# Nanobody edits against a ribonucleotide reductase activating protein

A valine in a target loop marks this site, with aromatic and aliphatic side chains of the binder gathered around it. The target is the activating protein of class III (anaerobic) ribonucleotide reductase from Halanaerobiales, possibly one domain of it, and the binder is a nanobody. All structures and binding effects here are computed, not measured.

Target sequence: MKLAGLQKTSVIDFPDQISAVVFTQGCNFYCPYCHNSQLIPLKLPPGKESMPEKYFFDFLKTRKNLLDGVTITGGEPLLQPDLKEFMLKIKNDYELLLKLDSNAANPKKLKELIEADLIDYLAVDIKFSWANYGKLAPNDLISKIKKSAALIIDSDLDYELRTTVVPGLHDKAEIEKIAQQIEGADKFFIQNFRPINTLDPDLRKQRSFAPSELEEFKITAEKYLENVEIRD

Starting nanobody: EVQLVESGGGLVQPGRSLTLSCAASGFTSSIYFTGWYRQAPGKQRELVAAIIAGEIEYADSVKGRFTISRDNAKNSIYLQMNSLRPEDTALYYCAAKGRRGLLKKLYWGQGTQVTVSS

Modelled complex:
């Protein structure tokens, strides 16, 4: 595991849980609105080293009775070849709940983790309608994300599908297409864009959506989905 | 039924102090987590201070200046904020969680505004 960071305590990342948040280095997407752009490179910056796994597990040993779980996020955790073994150790040795954040561009590995009962809560980003994903990801990754979404919707997992909505990238029509394409999902979150530490510096000048605009997106998505929430 | 109500926010000059209070009601068992979060304009909500099963944690930016405390008899959580700086300007939220039943859910207050300017 290439570990790039640790938040020791969070109550806002894992629904209704007190969790540590561990960040992995490397991502296969270059989202212009990414808040963690320093995590996109597959290699750590010069002079910066990966957090040793021993350090992370020593931390967990001291905190396991205070925490409910661990949130695994970062760039893209599914890029880590030893993710399954890392998750197994957390579950088996520390008996903590696991939340996984992912762009879900690897349905085979995601299915493996699901079948191993390693995921207590799954959060997957659906960034655009399938037609508009091509500006972010090549067609072979889009088909993999579609497969992952279907796998998740058909699962018994506790999960959320979520879209960060960005002025100039998302409008009502785009939200409608996203909602149609994930019809059957148990839970969908519309997350407001924040112009903070974005990969594209021009987006740091962009506004967030107003509450009334987010409500319009929610109403639009509710044509196709029963449980839509706004995260502002 | 479960409610958290913050008070004590206001406008203060740099270097001054404020005490924030959070009255908790509707909790029938011991609160396991209590904490203060803050959200400045254009920023993400961030942890300021927390008490987790009696152990206290502070954000690095407030260590030595802020003190969190809890009065179990009054079901109240306090944040003493000393040596306030303009960068402490934010909407401050109280949060609390128990470990059982309906109290397993995380509960938030409505927020109280702290503004630090001359």
């Amino acid at each position: 595991m290439k570990l790039a960071g640790l938040q020791k305590t969070s109550v806002i990342d894992f629904p209704d849980q007190i969790s540590a948040v561990v960040f992995t280095q490397g991502c296969n997407f270059y989202c212009p609105y990414c808040h963690n752009s320093q995590l996109i490179p597959l290699k750590l910056p010069p002079g910066k080293e990966s957090m040793p796994e021993k350090y992370f597990f020593d931390f967990l040993k001291t905190r396991k009775n205070l925490l409910d779980g661990v949130t695994i996020t970062g760039g893209e955790p599914l890029l880590q070849p030893d993710l399954k073994e890392f998750m197994l150790k957390i579950k088996n040795d520390y008996e903590l709940l696991l939340k996984l954040d992912s762009n879900a561009a690897n349905p085979k590995k995601l299915k493996e983790l699901i079948e191993a009962d390693l995921i207590d809560y799954l959060a997957v980003d659906i960034k655009f309608s399938w037609a508009n994903y091509g500006k972010l990801a090549p067609n072979d990754l889009i088909s993999k994300i579609k497969k992952s979404a279907a796998l998740i919707i058909d699962s018994d997992l506790d999960y959320e599908l979520r879209t960060t909505v960005v002025p100039g990238l998302h409008d009502k029509a785009e939200i409608e297409k996203i909602a149609q394409q994930i019809e059957g999902a148990d839970k969908f979150f519309i997350q407001n864009f924040r112009p903070i530490n974005t990969l594209d510096p021009d987006l740091r000048k962009q506004r967030s959506f107003a509450p009334s605009e987010l409500e319009e997106f929610k109403i639009t998505a509710e044509k196709y989905l029963e449980n839509v929430e706004i995260r502002d | 039924e479960v409610q958290l109500v913050e008070s004590g926010g206001g406008l203060v000059q740099p270097g001054r102090s404020l005490t924030l209070s959070c009255a908790a009601s509707g909790f029938t068992s011991s609160i396991y987590f209590t904490g203060w979060y803050r959200q400045a304009p254009g920023k993400q909500r961030e942890l300021v201070a927390a008490i987790i099963a009696g152990e206290i944690e502070y954000a690095d930016s407030v260590k030595g200046r802020f003190t969190i405390s809890r009065d179990n008899a009054k079901n109240s959580i306090y944040l003493q904020m000393n040596s306030l700086r303009p960068e402490d300007t934010a909407l401050y939220y109280c949060a609390a969680k128990g470990r059982r039943g309906l109290l397993k859910k995380l509960y938030w207050g409505q927020g109280t505004q702290v503004t630090v300017s001359s």

Numbering runs sequentially along each chain, following no antibody scheme. Initially, binder Phe33, Tyr37 and Leu106 touch that valine, Val11, while binder Glu57 and Arg99 form salt bridges with target Arg63 and Asp68, respectively. Each new nanobody is made from, and compared with, the best so far, called the working design.

1. The pair p.Ser30Gly/p.Leu106Ile is predicted to strengthen binding. Position 30 in CDR1 has no lasting target contact before or after, and position 106 in CDR3 rests on target Val11 either way. Elsewhere, binder Tyr32 and Lys97 gain packing against target Leu66 and Gln17, respectively, and binder Arg99 gains a hydrogen bond to the target's Asn65 backbone. The loops may settle differently, but neither edit can be credited alone. Both enter the working design.

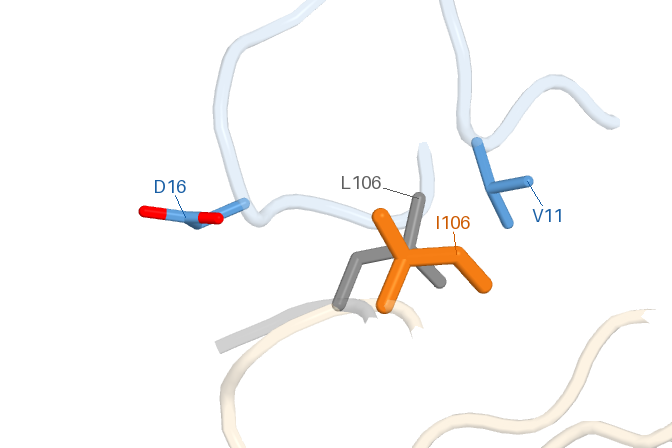
The p.Leu106Ile edit, with the old side chain in gray, the new one in orange, and target Val11 and Asp16 in blue. Each close-up shows one of several predicted models, with close polar atoms joined by dashes; some don't hold up in repeat predictions, and the text doesn't count them.

2. In CDR2, p.Ile52Tyr is predicted to be severely damaging. The isoleucine lies against target Thr9 and Leu66, whereas the tyrosine design cannot be placed reliably on the target. The ring may be too bulky, although there are no dependable contacts to confirm this. Ile52 stays.

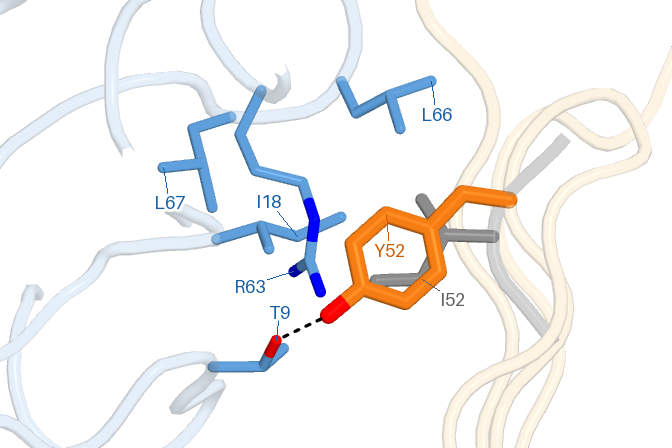
The p.Ile52Tyr edit with target Thr9, Ile18, Arg63, Leu66 and Leu67.

3. Together, p.Glu55Leu/p.Lys104Arg are predicted to be advantageous. In CDR2, Glu55 touches target Leu66, and leucine extends that packing to target Arg63. A nonpolar side chain plausibly suits both the target's leucine and the hydrocarbon stem of its arginine. Position 104 in CDR3 only grazes target Asp16 with either residue, and binder Arg99 loses a hydrogen bond to the target's Leu67 backbone. The edits' separate contributions are unknown, and both are kept.

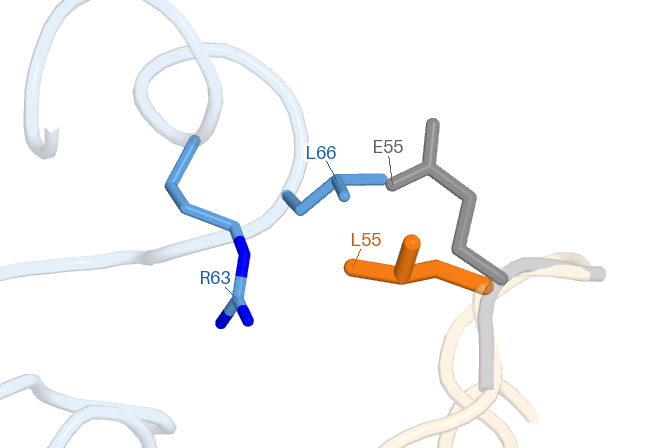
The p.Glu55Leu edit beside target Arg63 and Leu66.

4. The CDR3 edit p.Lys97Gly is predicted to strengthen binding. Lysine contacts target Val11, Asp16, Gln17 and Ile18 and hydrogen-bonds to the Asp16 backbone; glycine keeps none of this. However, binder Arg100 takes over from Arg99 in pairing with target Asp68 and bonds to the target's Leu67 backbone, while binder Arg104 settles on target Ile18. Binder Phe33 and Arg99 let go of target Thr9 and Leu66, respectively. Removing a side chain may free the loop to position its neighbours better. Gly97 joins the working design.

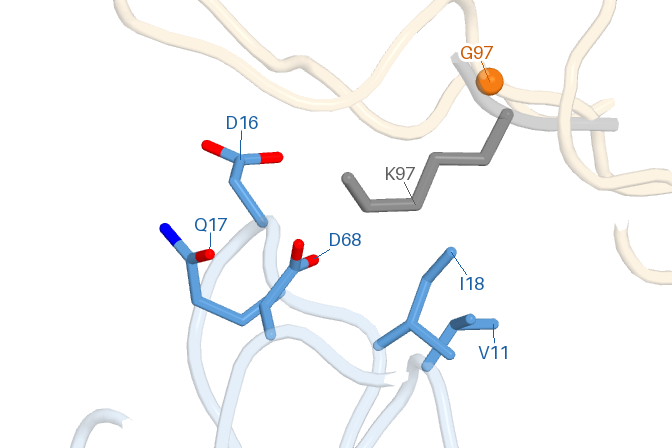
The p.Lys97Gly edit with target Val11, Asp16, Gln17, Ile18 and Asp68.

5. With p.Leu55Arg, binding is predicted to weaken sharply. Arginine retains the leucine's packing against target Arg63 and Leu66, and binder Ile52 even gains contact with target Ile18. But the new positive charge sits close to that of target Arg63, making repulsion the likely cost. Leu55 remains.

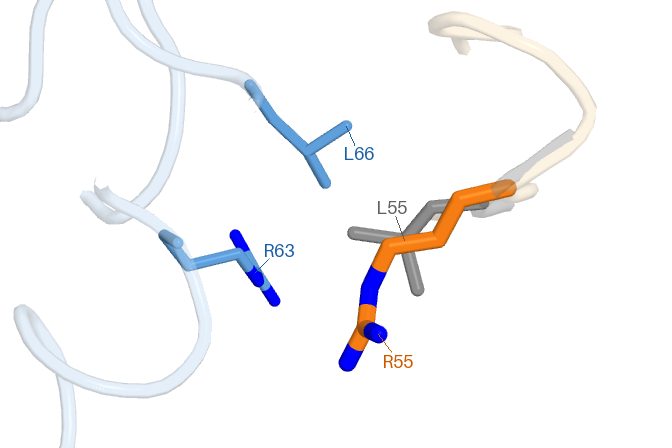
The p.Leu55Arg edit beside target Arg63 and Leu66.

6. The CDR3 combination p.Arg100Tyr/p.Ile106Asn is predicted to be highly damaging. Arg100 bonds to the backbone of target Asn65 and Leu67 and pairs with target Asp68, while tyrosine finds no stable partner. Asn106 still touches target Val11 and adds a hydrogen bond to its backbone, but lacks the isoleucine's packing and backbone bond with target Asp16. Binder Arg104 also leaves target Ile18. Either edit could be responsible, and neither is kept.

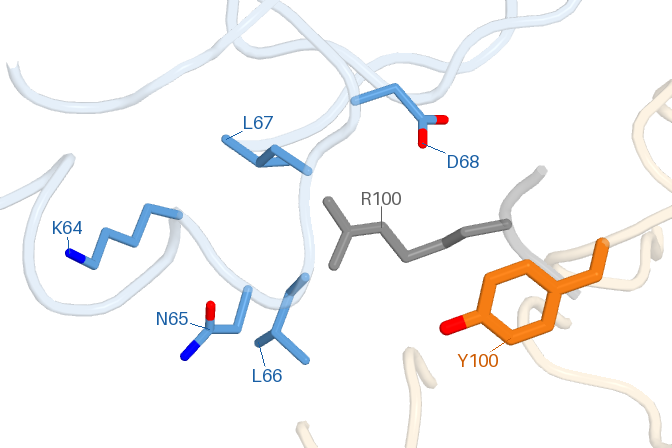
The p.Arg100Tyr edit with the target stretch from Lys64 to Asp68.

7. The design carrying p.Ser29Val/p.Phe33Tyr, both in CDR1, is predicted to bind far more weakly. Position 29 makes no persistent target contact, and either ring at 33 lies on target Val11 and Ile18. The losses appear elsewhere: binder Leu55 leaves target Leu66, binder Arg100 loses its salt bridge, and binder Ile106 loses its backbone bond to target Asp16. The added hydroxyl or the valine may shift the fit, but the local contacts do not explain the result. Both edits are dropped.

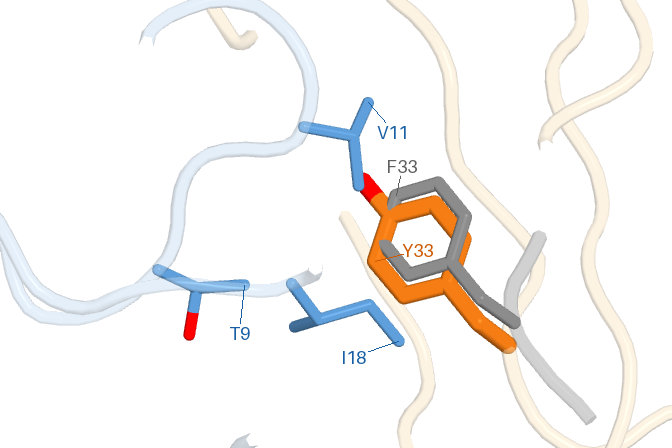
The p.Phe33Tyr edit with target Thr9, Val11 and Ile18.

8. The reversion p.Arg104Lys is predicted to weaken binding. Lysine preserves this position's salt bridge to target Asp68 but trades packing on target Ile18 for a hydrogen bond to target Gln17. Binder Arg99 also replaces Arg100 as a partner of that aspartate. Since the charge is unchanged, arginine's reach and flat guanidinium group probably matter here. The working design retains Arg104.

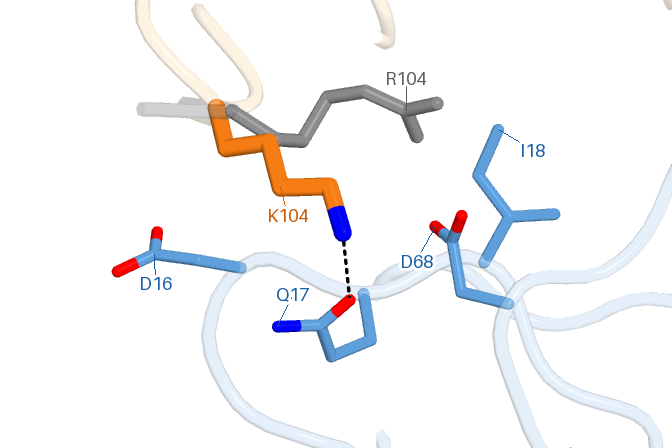
The p.Arg104Lys edit with target Asp16, Gln17, Ile18 and Asp68.

9. On its own, p.Arg100Ile is predicted to be damaging. Arginine's links to target Asn65, Leu67 and Asp68 vanish, and isoleucine forms no lasting contact in their place. Binder Ile106 also disengages from target Asp16. This patch of backbone and carboxylate appears to favor a long, positively charged hydrogen-bond donor, so Arg100 stays.

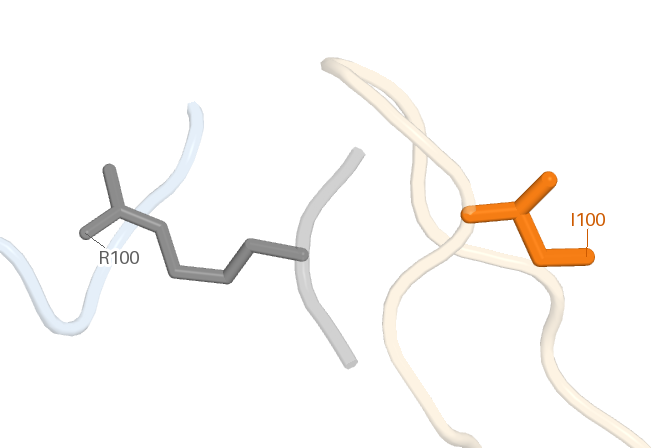
The p.Arg100Ile edit, with the old binder laid onto the new pose and no target residue near enough to draw.

10. The edit p.Ile52Leu is predicted to weaken binding greatly. In the working design, isoleucine rests on target Thr9; leucine meets target Ile18 and Leu66 instead, and binder Ile106 loses its hold on target Asp16. The two side chains are isomers, which suggests that the position of the branch matters beyond size or hydrophobicity. Ile52 is retained.

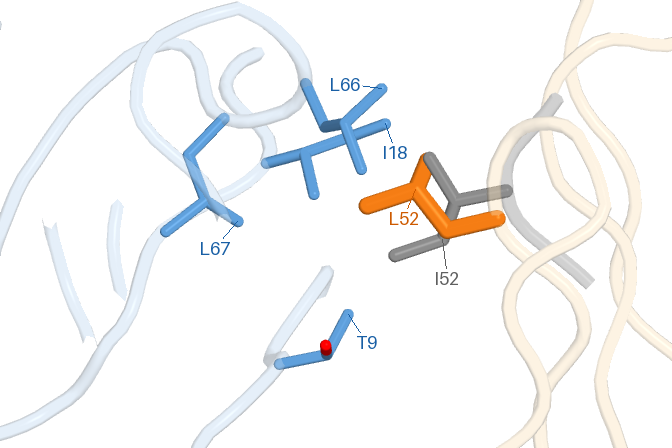
The p.Ile52Leu edit with target Thr9, Ile18, Leu66 and Leu67.

11. For p.Arg100His/p.Ile106Tyr, the predicted effect is severely damaging. Histidine, shorter and usually neutral, maintains none of the arginine's contacts. Tyr106 stays on target Val11 but gives up the packing and backbone bond with target Asp16. New hydrogen bonds from binder Arg99 to the backbone of target Asn65 and Leu67 apparently cannot compensate. The loss cannot be assigned to one edit, and neither is carried forward.

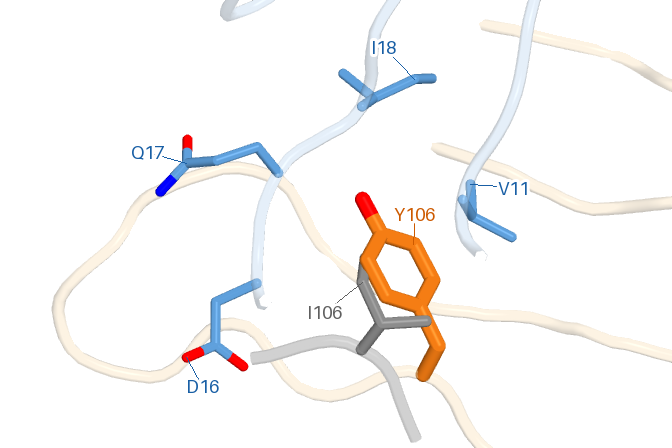
The p.Ile106Tyr edit with target Val11, Asp16, Gln17 and Ile18.

12. The double edit p.Tyr32Met/p.Ile52Met is predicted to weaken binding. In CDR1, Met32 touches target Ile18 and Leu66 but cannot reproduce tyrosine's hydrogen bonds to the backbone of target Asn65 and Leu66. Met52 keeps target Thr9 and adds Leu66, while binder Arg100 exchanges its salt bridge for a bond to the target's Glu95 backbone. Extra packing may be a poor substitute for those polar links, though the edits' effects cannot be separated. The working design is unchanged.

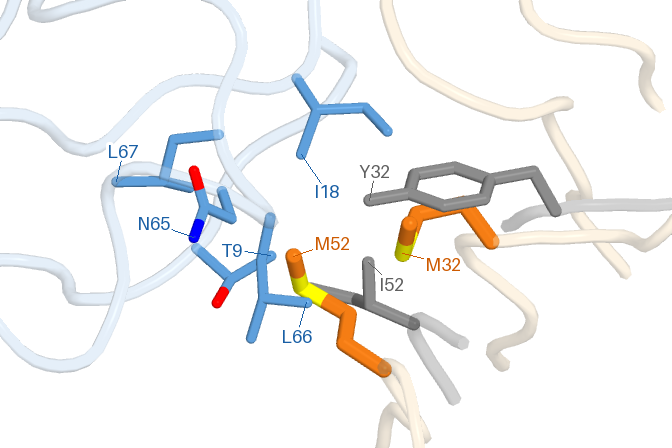
The p.Tyr32Met/p.Ile52Met edits with target Thr9, Ile18, Asn65, Leu66 and Leu67.

13. Combining p.Ile52Asp/p.Arg104Lys is predicted to be highly damaging. Beforehand, Ile52 touches target Thr9 and Arg104 engages target Ile18 and Asp68; afterwards, the modelled complex is too uncertain to read. Lys104 alone carries a smaller predicted penalty in design 8, so placing a charged aspartate in largely nonpolar surroundings probably adds to the harm. Neither edit is adopted.

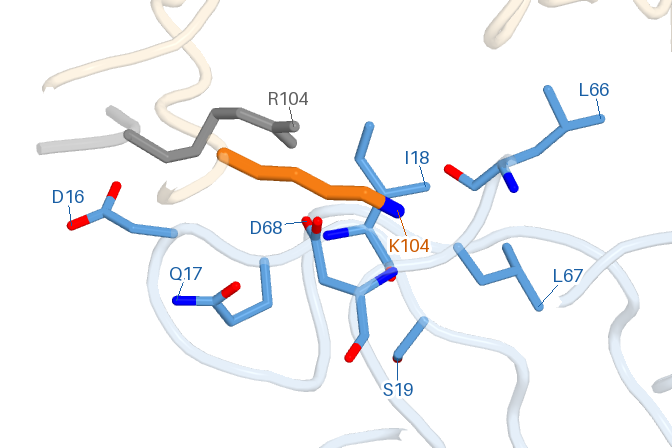
The p.Arg104Lys edit, with the variant laid onto the earlier design's pose, near target residues including Asp16, Ile18 and Asp68.

14. With p.Tyr32Val, predicted binding weakens greatly. Valine still touches target Ile18, but tyrosine's bonds to the backbone of target Asn65 and Leu66 disappear, as does binder Ile106's backbone bond to target Asp16. Methionine also lacks the tyrosine's bonds in design 12, which suggests that this position needs the hydroxyl and its reach as well as a nonpolar surface. Tyr32 stays.

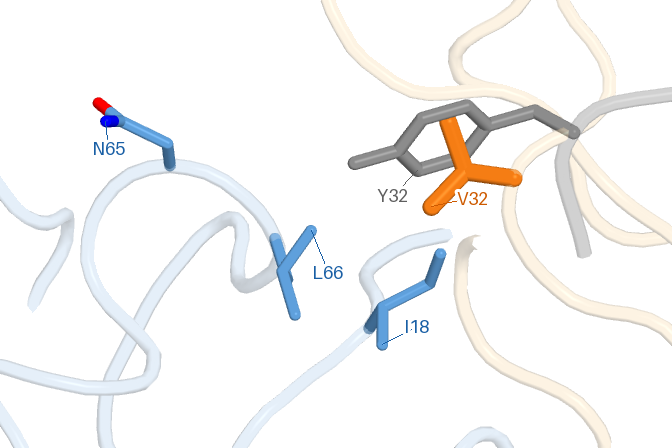
The p.Tyr32Val edit with target Ile18, Asn65 and Leu66.

The best overall is design 4, which carries p.Ser30Gly/p.Glu55Leu/p.Lys97Gly/p.Lys104Arg/p.Leu106Ile. Its interface is modelled with confidence, and it is predicted to bind far more strongly than the starting nanobody.

Final nanobody: EVQLVESGGGLVQPGRSLTLSCAASGFTSGIYFTGWYRQAPGKQRELVAAIIAGLIEYADSVKGRFTISRDNAKNSIYLQMNSLRPEDTALYYCAAGGRRGLLRKIYWGQGTQVTVSS

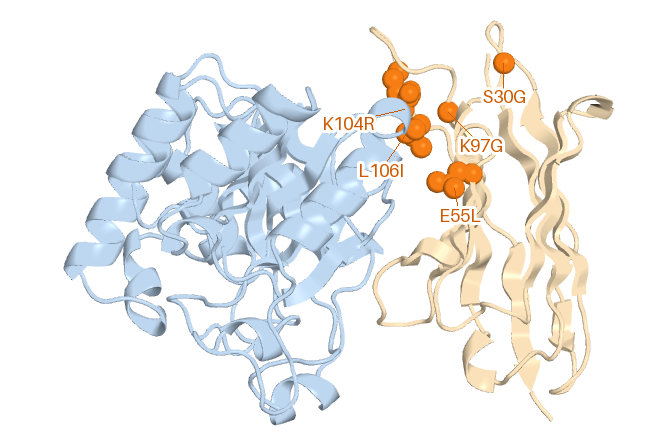
The whole final complex, with the target in pale blue, the binder in pale orange and side chains that differ from the start as orange spheres.

For this target, the predictions favor a binder that covers the nonpolar target residues Val11, Ile12 and Ile18. Binder Phe33 and Ile106 provide that cover, helped by framework Tyr37 and Trp108, which go untested. In CDR2, they favor isoleucine specifically at 52, against target Thr9, and a nonpolar leucine at 55, against target Arg63 and Leu66, alongside the salt bridge from binder Glu57.

Along the target stretch from Asn65 to Asp68, the predictions favor far-reaching hydrogen-bond donors: binder Tyr32 and Arg100 for the backbone, and Arg100 and Arg104 for the carboxylate, with Gly97 apparently giving CDR3 room to present its arginines. They argue against a positive charge beside target Arg63, a reshaped or charged side chain at binder position 52, and replacements for Tyr32, Arg100 or Arg104, even one as conservative as lysine at 104.